# Fitting a helix to a tail tape measure chaperone

How does a binder cover an oily patch that has charged residues around it? That is the problem posed by this site on the tail tape measure chaperone protein, where leucines, methionines and phenylalanines lie among several glutamates. Nonpolar side chains gain from leaving water, while charged ones pay for it unless they find a partner.

Here is the target: MIKITLQNEEGKTFTVKQKSITTRGMRELIKFHAQVEKVEAGELEMSELQLIDEMIQLVADLFLDPRVTFDAIQDSISADDLMPTIEDIFSNAMGANDEEKKA

And here is our starting minibinder, 85 residues long: SPYPRPKTRKEHEELNSYLVEALLGKLAMRILVRVKMIRTKRRLAHAGGGRARYLRARYRRLRGLANTVFAMMYETIQDLWDLNH

Predicted complex (target, then binder):
């Protein structure tokens, strides 16, 4: 399960929880993984800002709820909290290895 | 496979969806770790002395983590194969 807490345009917080990622999110994960491989190999040039922006868009693409947008994420999460927040979202998706899960 | 073979179509679909979700989460984690590696390598290019030593150690740890997450992805792929055969 993934979740994110954002602010609407009036500054009121809301939380989106989701059991599975979207098909679009899956496609964008695969594409960005290939892009990162090329950047590491020197075959593609992406600035630090470009990498961060693509990660924000990737997070937005994981969610079905149309309120979870690039702008909502960028406006709701401080610069210092951005990478930790993205990490928490990805960790919860990966956390399917929880030892307490049922057989 | 550590997962018991499902007995119904619903159980099969639920386990399959769970494994796909886990795989995609691991892919997302690998992406994050690889981006951290890129940023670390770029900072290392402008560092000397103790900071350079620290950043090289950080890069090696991140590479190890990326390799571990990749091995976990491979294991999940094998679980998916087992489930559907």
């Amino acid at each position: 399960m993934i979740k994110i807490t954002l602010q609407n345009e009036e500054g009121k917080t809301f939380t989106v929880k989701q059991k599975s990622i979207t098909t679009r999110g899956m496609r964008e994960l695969i594409k960005f993984h290939a892009q990162v491989e090329k950047v590491e190999a020197g075959e593609l040039e992406m600035s630090e800002l470009q990498l961060i922006d693509e990660m924000i868009q990737l997070v937005a693409d994981l969610f079905l709820d149309p309120r979870v947008t690039f702008d909502a994420i960028q406006d709701s999460i401080s610069a210092d909290d951005l990478m930790p927040t993205i990490e928490d979202i990805f960790s919860n998706a990966m956390g399917a290895n929880d030892e307490e899960k049922k057989a | 496979s550590p997962y018991p073979r499902p007995k119904t179509r619903k159980e099969h679909e639920e386990l399959n969806s769970y494994l796909v979700e886990a795989l995609l989460g691991k892919l997302a984690m690998r992406i994050l770790v690889r981006v951290k590696m890129i940023r670390t390598k770029r900072r290392l290019a402008h560092a000397g002395g103790g900071r350079a030593r620290y950043l090289r150690a950080r890069y090696r740890r991140l590479r190890g983590l990326a390799n571990t997450v990749f091995a976990m992805m491979y294991e999940t792929i094998q679980d998916l194969w087992d489930l559907n055969h």

Every structure and every effect on binding here is computed, not measured. The binder meets the target mainly through its first helix. We compare each candidate with the incumbent, the best design so far, and keep its edits only if it comes out ahead.

## The binder's opening loop and the nonpolar patch

We begin with P4→I, and predicted affinity is essentially unchanged. The proline sits in a binder loop and only grazes the target's A103. Isoleucine finds no lasting partner there, so its nonpolar surface apparently goes unused.

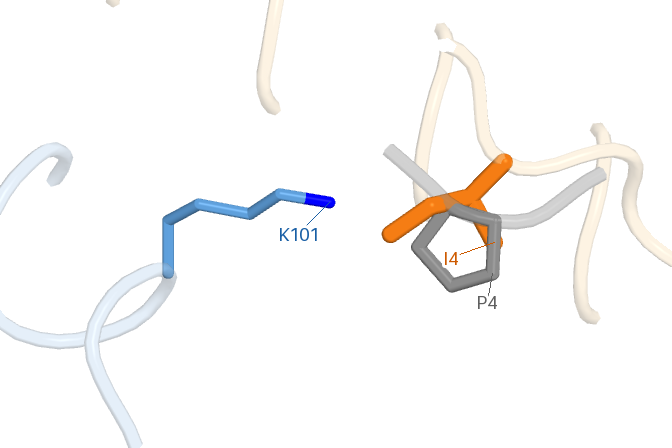
P4→I near target K101, with the old side chain in gray, the new one in orange and the target in blue. Only one of the repeated predictions is pictured each time, with dashes for its possible hydrogen bonds; the text counts only contacts that most of the models share.

With A22→Q, the prediction stays level. On the first helix, alanine just brushes the target's A93 and M94, whereas glutamine hydrogen-bonds to the M94 backbone. That bond may simply repay the cost of taking the amide away from water.

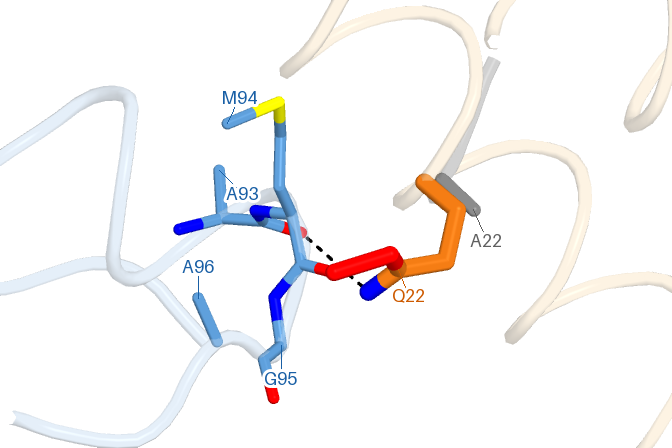
A22→Q beside target A93, M94, G95 and A96.

The candidate A28→R is predicted to bind far more weakly. Alanine rests against the target's L29 and F90, both nonpolar. The variant cannot be placed reliably on the target, so we have no new contacts to read, but a long, charged side chain probably cannot fit where that methyl group sits.

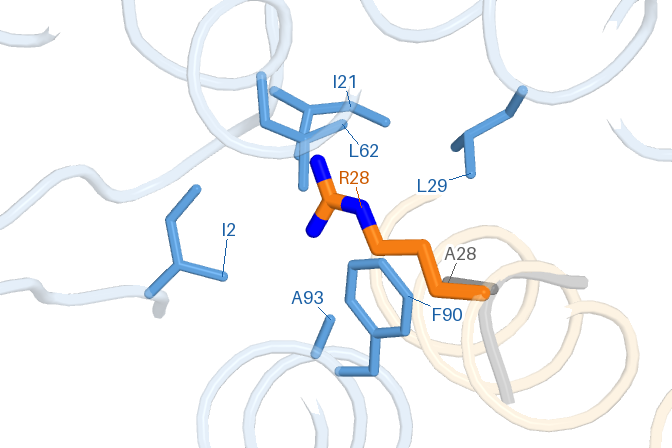
A28→R, laid onto the incumbent's pose, among target I21, L29, L62 and F90.

For M29→T/L32→K, predicted affinity falls steeply. The binder's M29 lies against target F90 and M94, and its L32 against target M55, E87 and F90. After the edits, no dependable arrangement of the complex emerges. Shortening one nonpolar side chain and putting a charge in place of the other could each do harm, and we cannot divide the blame.

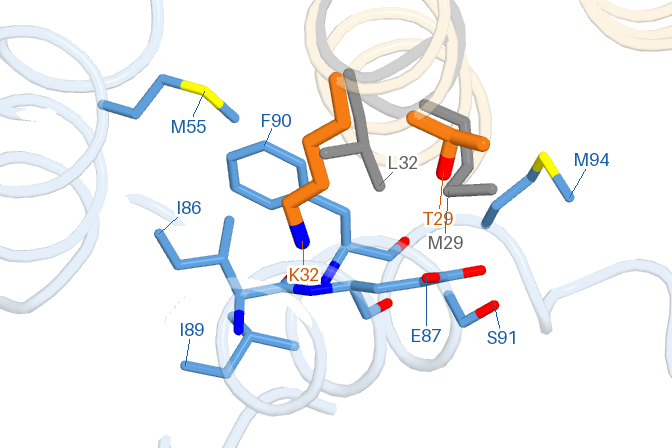
M29→T/L32→K, laid onto the incumbent's pose, with target M55, E87, F90 and M94.

## The acidic rim and the target's tail

Now take R34→K: predicted affinity rises sharply. Arginine forms a salt bridge with the target's E40. Lysine bridges to both E37 and E40 and leans on V36, while the binder's Y59 gains a hydrogen bond to the same E40. The charge is unchanged, so the likely explanation is geometry, with the compact ammonium group fitting between the two glutamates. This candidate becomes the incumbent.

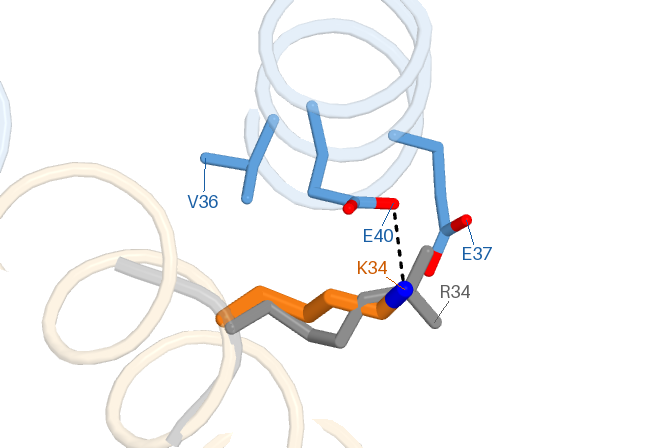
R34→K with target V36, E37 and E40.

On that background, Y18→E makes no appreciable difference to predicted binding. Tyrosine hydrogen-bonds to the backbone of target D98 and lies against K101, and glutamate keeps neither contact. These contacts with the target's tail seem to be worth little.

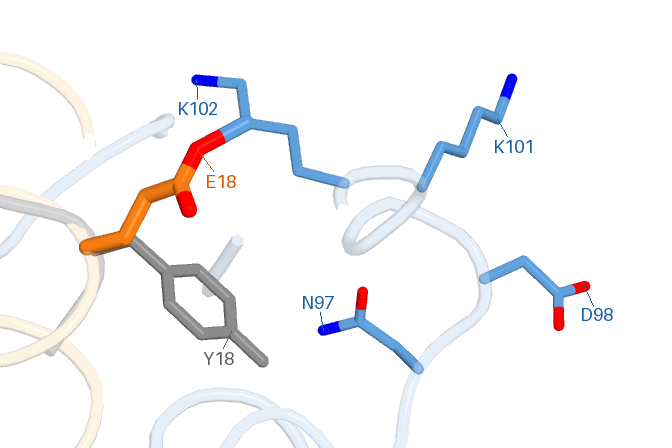
Y18→E near target N97, D98, K101 and K102.

The edit Y3→E comes out even in the prediction. In the incumbent, this loop tyrosine has no persistent contact with the target, and neither does the glutamate that replaces it.

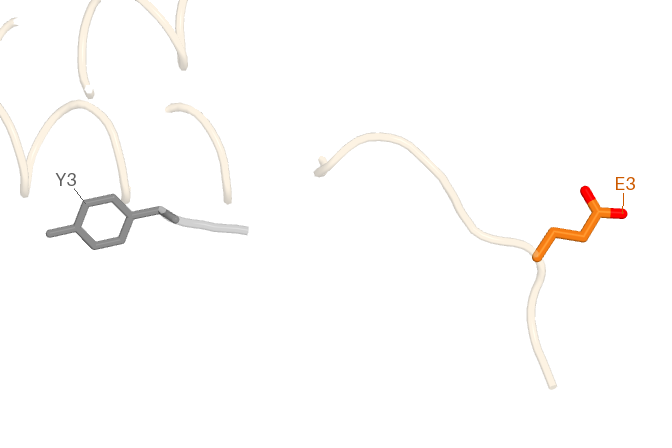
Y3→E, with no target residue close enough to be drawn.

The pair K36→Q/R42→Q is predicted to improve binding. Binder position 36 trades a salt bridge with target E87 for contact with M83, and position 42 keeps its hydrogen bond to the backbone of target M46. Elsewhere, the binder's M29, I31 and V35 pick up target E87, L58 and L51 respectively, although its V35 leaves target V36 and its Y59 loses the bond to target E40. Perhaps the helix settles more snugly, but neither edit can claim the credit alone. We carry both forward alongside K34.

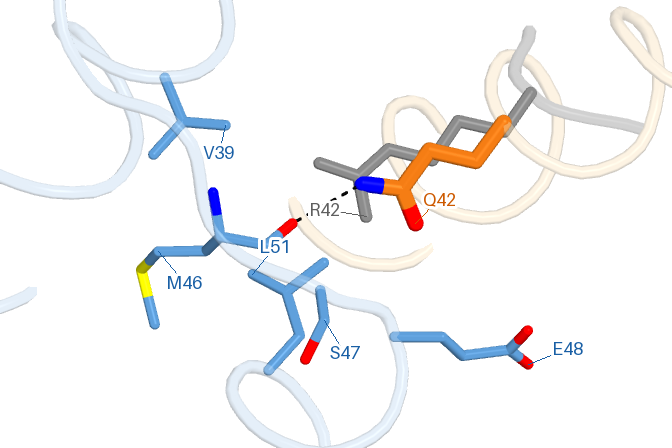
R42→Q with target V39, M46, S47, E48 and L51.

## The target's loop and the edge of the patch

With E21→Q, the design is predicted to bind more tightly. Both side chains touch S20 in a target loop and hydrogen-bond to the backbone of its neighbor I21, but glutamine also nestles against I21. A neutral amide is plausibly easier to tuck in here than a carboxylate, which holds its water strongly. Q21 joins the incumbent.

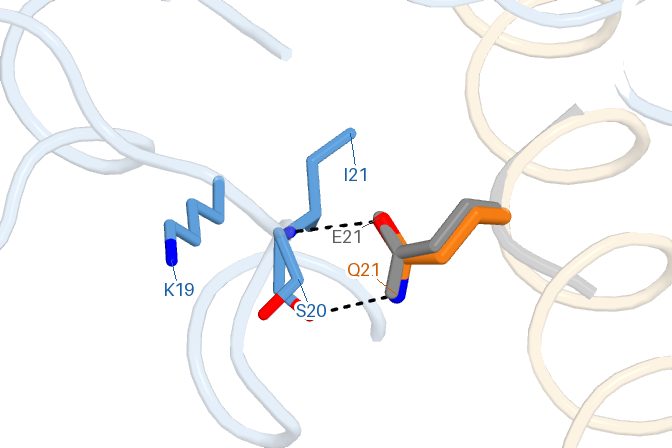
E21→Q beside target K19, S20 and I21.

Next, A22→L leaves predicted affinity about where it is. Leucine turns alanine's glancing contact with target M94 into a full one. The binder's M72 also reaches that methionine, and its Y18 hydrogen-bonds to target D98. The contacts do not explain why these additions bring no gain.

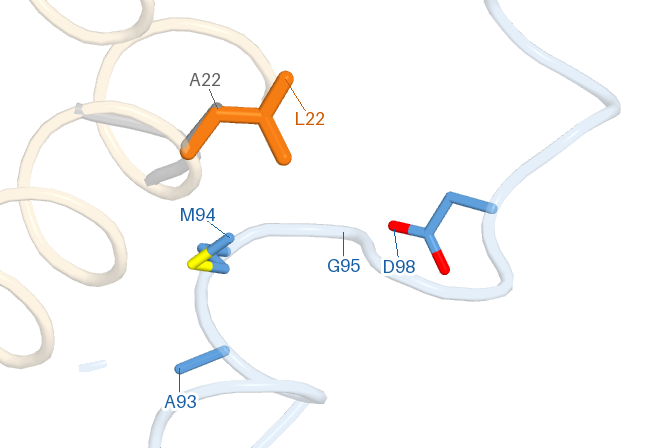
A22→L with target A93, M94, G95 and D98.

The candidate G25→V ties with the incumbent in the prediction. Valine presses on target F90, A93 and M94, which glycine scarcely reaches. The binder's Y3 and Y18 gain contacts with the target's tail, while its V35 loses target M55, so gains and losses may cancel.

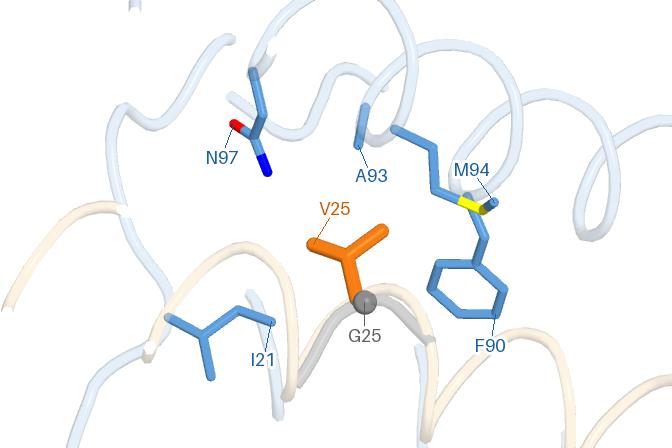
G25→V among target I21, F90, A93, M94 and N97.

## The middle of the helix and its far end

For I31→S/K34→F, predicted binding holds steady. Serine keeps isoleucine's contacts with target F32 and H33 but gives up L29 and L58. Phenylalanine stays against target V36 and E37, without lysine's salt bridge to E40. Meanwhile, the binder's A28, M37 and I38 gain target L29, E40 and V36 respectively, which may compensate. The incumbent keeps I31 and K34.

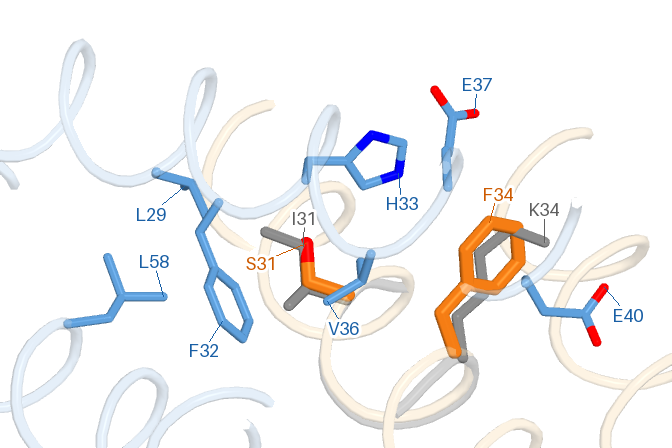
I31→S/K34→F with target L29, F32, H33, V36, E37, E40 and L58.

The combination A28→I/Q42→E comes out far behind in the prediction. Isoleucine touches target L29 as well as F90, while glutamate loses glutamine's hydrogen bond to the target's M46 backbone. The binder's Q21 also lets go of target I21, and its M29 of target F90. The branched side chain may prop the helix away from the surface, and a carboxylate cannot donate a hydrogen bond as an amide can. Either edit, or both, could be responsible.

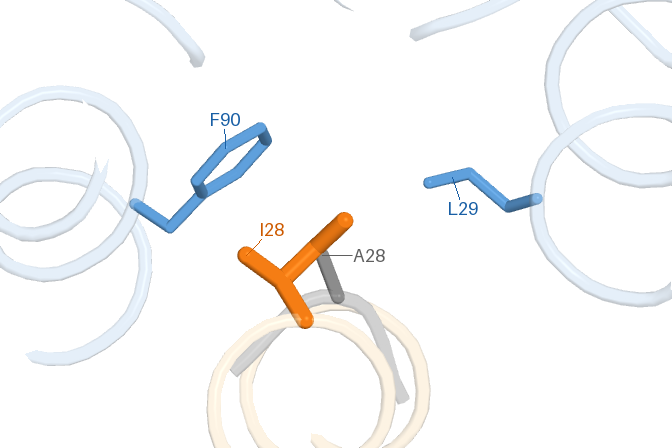
A28→I with target L29 and F90.

Together, I38→N/R39→F are predicted to impair binding. Isoleucine covers target V39, E40 and L51, of which asparagine retains only L51. At binder position 39, phenylalanine keeps contact with target E48 and I52 and adds L51 and M83, but forfeits the salt bridge to E48. Lost nonpolar cover and lost charge pairing are both possible causes.

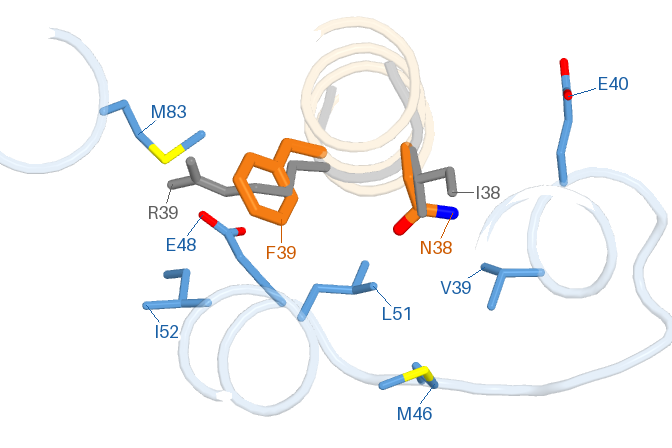
I38→N/R39→F with target V39, E40, E48, L51, I52 and M83.

After R43→K, predicted affinity hardly moves. Lysine makes the same salt bridge with target E48 as arginine does, so either positive side chain appears to serve here.

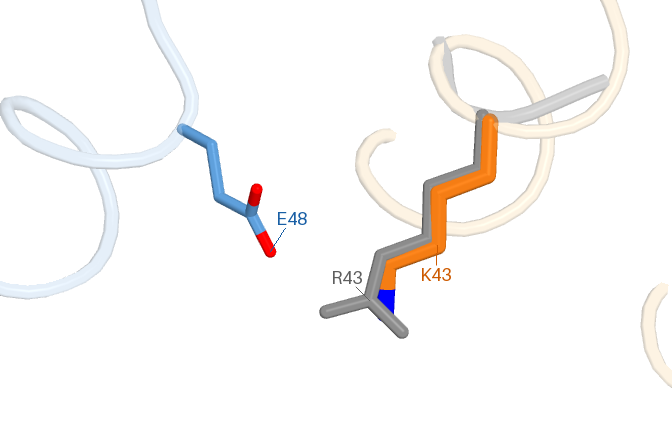
R43→K beside target E48.

The edit A28→G is predicted to be roughly neutral. Alanine sits against target F90, whereas glycine only skims it and L29. The binder's L32 also loses target F90, while its R30 gains target H33. Set beside arginine and isoleucine, this suggests that position 28 tolerates a small gap more readily than extra bulk.

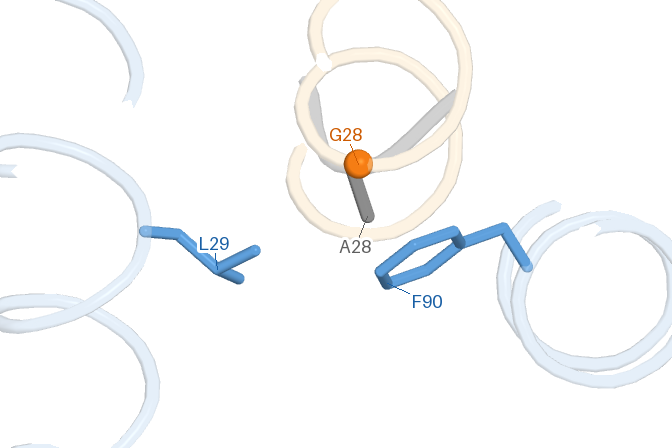
A28→G near target L29 and F90.

With R39→I, the design is predicted to bind about as tightly as the incumbent. Isoleucine still touches target E48, without the salt bridge, and exchanges I52 for L51. The binder's Q42 gains a hydrogen bond to the target's E48 backbone, and its Q36 loses target M83. The salt bridge therefore looks replaceable, which casts suspicion on asparagine 38 or the bulk of phenylalanine 39 in the earlier pair.

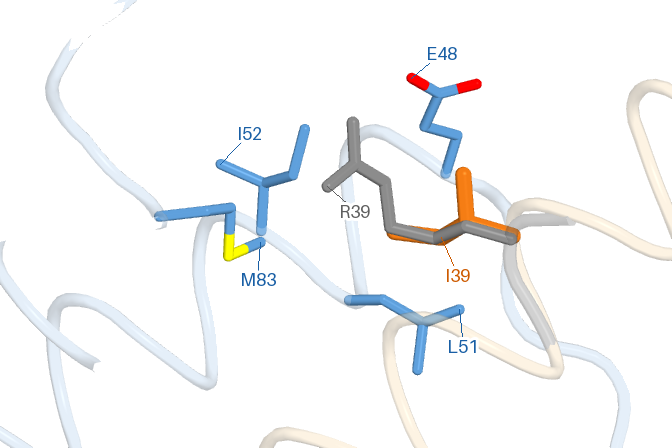
R39→I with target E48, L51, I52 and M83.

## Where the patch meets the target's tail

The prediction for Y18→F is much the same as for the incumbent. Tyrosine now makes only fleeting contact with target E100, and phenylalanine, lacking the hydroxyl, rests on K102 instead. As with glutamate, the choice of side chain here seems to matter little.

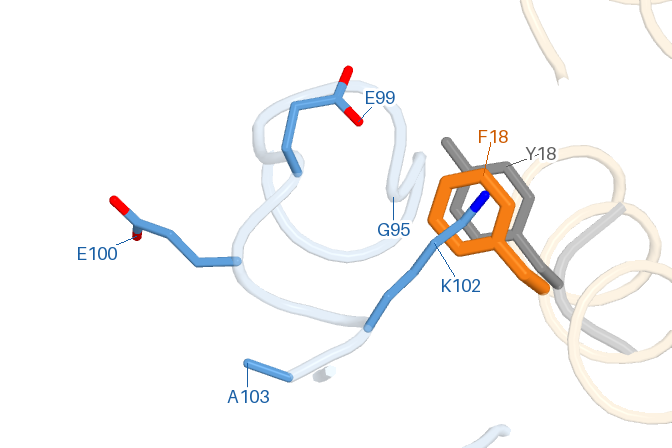
Y18→F near target E99, E100, K102 and A103.

The pair A22→L/K26→L brings no clear change in predicted affinity. Both leucines lie against target M94, which the lysine already contacts and the alanine only brushes. The binder's R30 gains target H33, and its L32 loses target I86. More nonpolar surface around this methionine apparently offers no net benefit.

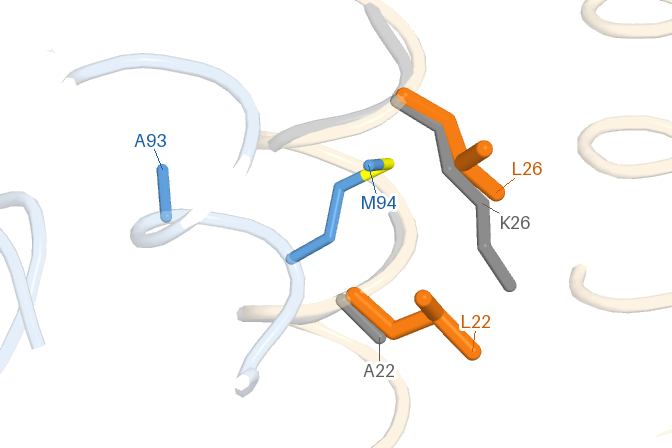
A22→L/K26→L beside target A93 and M94.

## The interface as a whole

The best design of the series carries E21→Q/R34→K/K36→Q/R42→Q. It is predicted to bind far more tightly than the start, and its interface is modelled with confidence.

Here is its sequence: SPYPRPKTRKEHEELNSYLVQALLGKLAMRILVKVQMIRTKQRLAHAGGGRARYLRARYRRLRGLANTVFAMMYETIQDLWDLNH

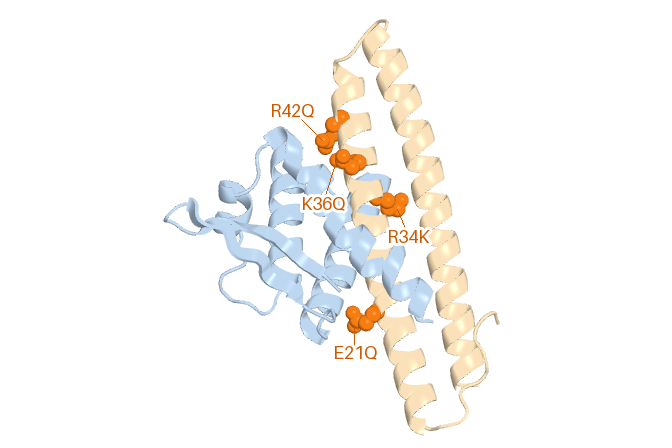
The whole complex, with the target in pale blue, the binder in pale orange and the side chains of E21→Q/R34→K/K36→Q/R42→Q as orange spheres.

So what does this target want? The predictions favor a helix with a nonpolar face, formed here by binder L24, L27, M29, I31, L32, V35 and I38, laid across the target's patch around L29, F32, L51, M55 and F90. Within that face, they favor a small residue at position 28, either alanine or glycine.

At the rim, the clearest preference is for lysine over arginine at binder position 34, facing target E37 and E40, although phenylalanine holds level when paired with serine at 31. Glutamine is favored at 21, and at 36 and 42 as a pair, with 21 and 42 hydrogen-bonding to the backbone of target loops. Near target E48, binder position 43 accepts arginine or lysine, and 39 accepts arginine or isoleucine.

The predictions argue against a large, charged residue at binder position 28. With less certainty, because the edits come in pairs, they also argue against isoleucine there, polar or charged replacements at 29, 32 and 38, an aromatic ring at 39 and an acid at 42. The edits tried at 3, 4, 18, 22, 25 and 26 offer no predicted gain, even when they add contacts.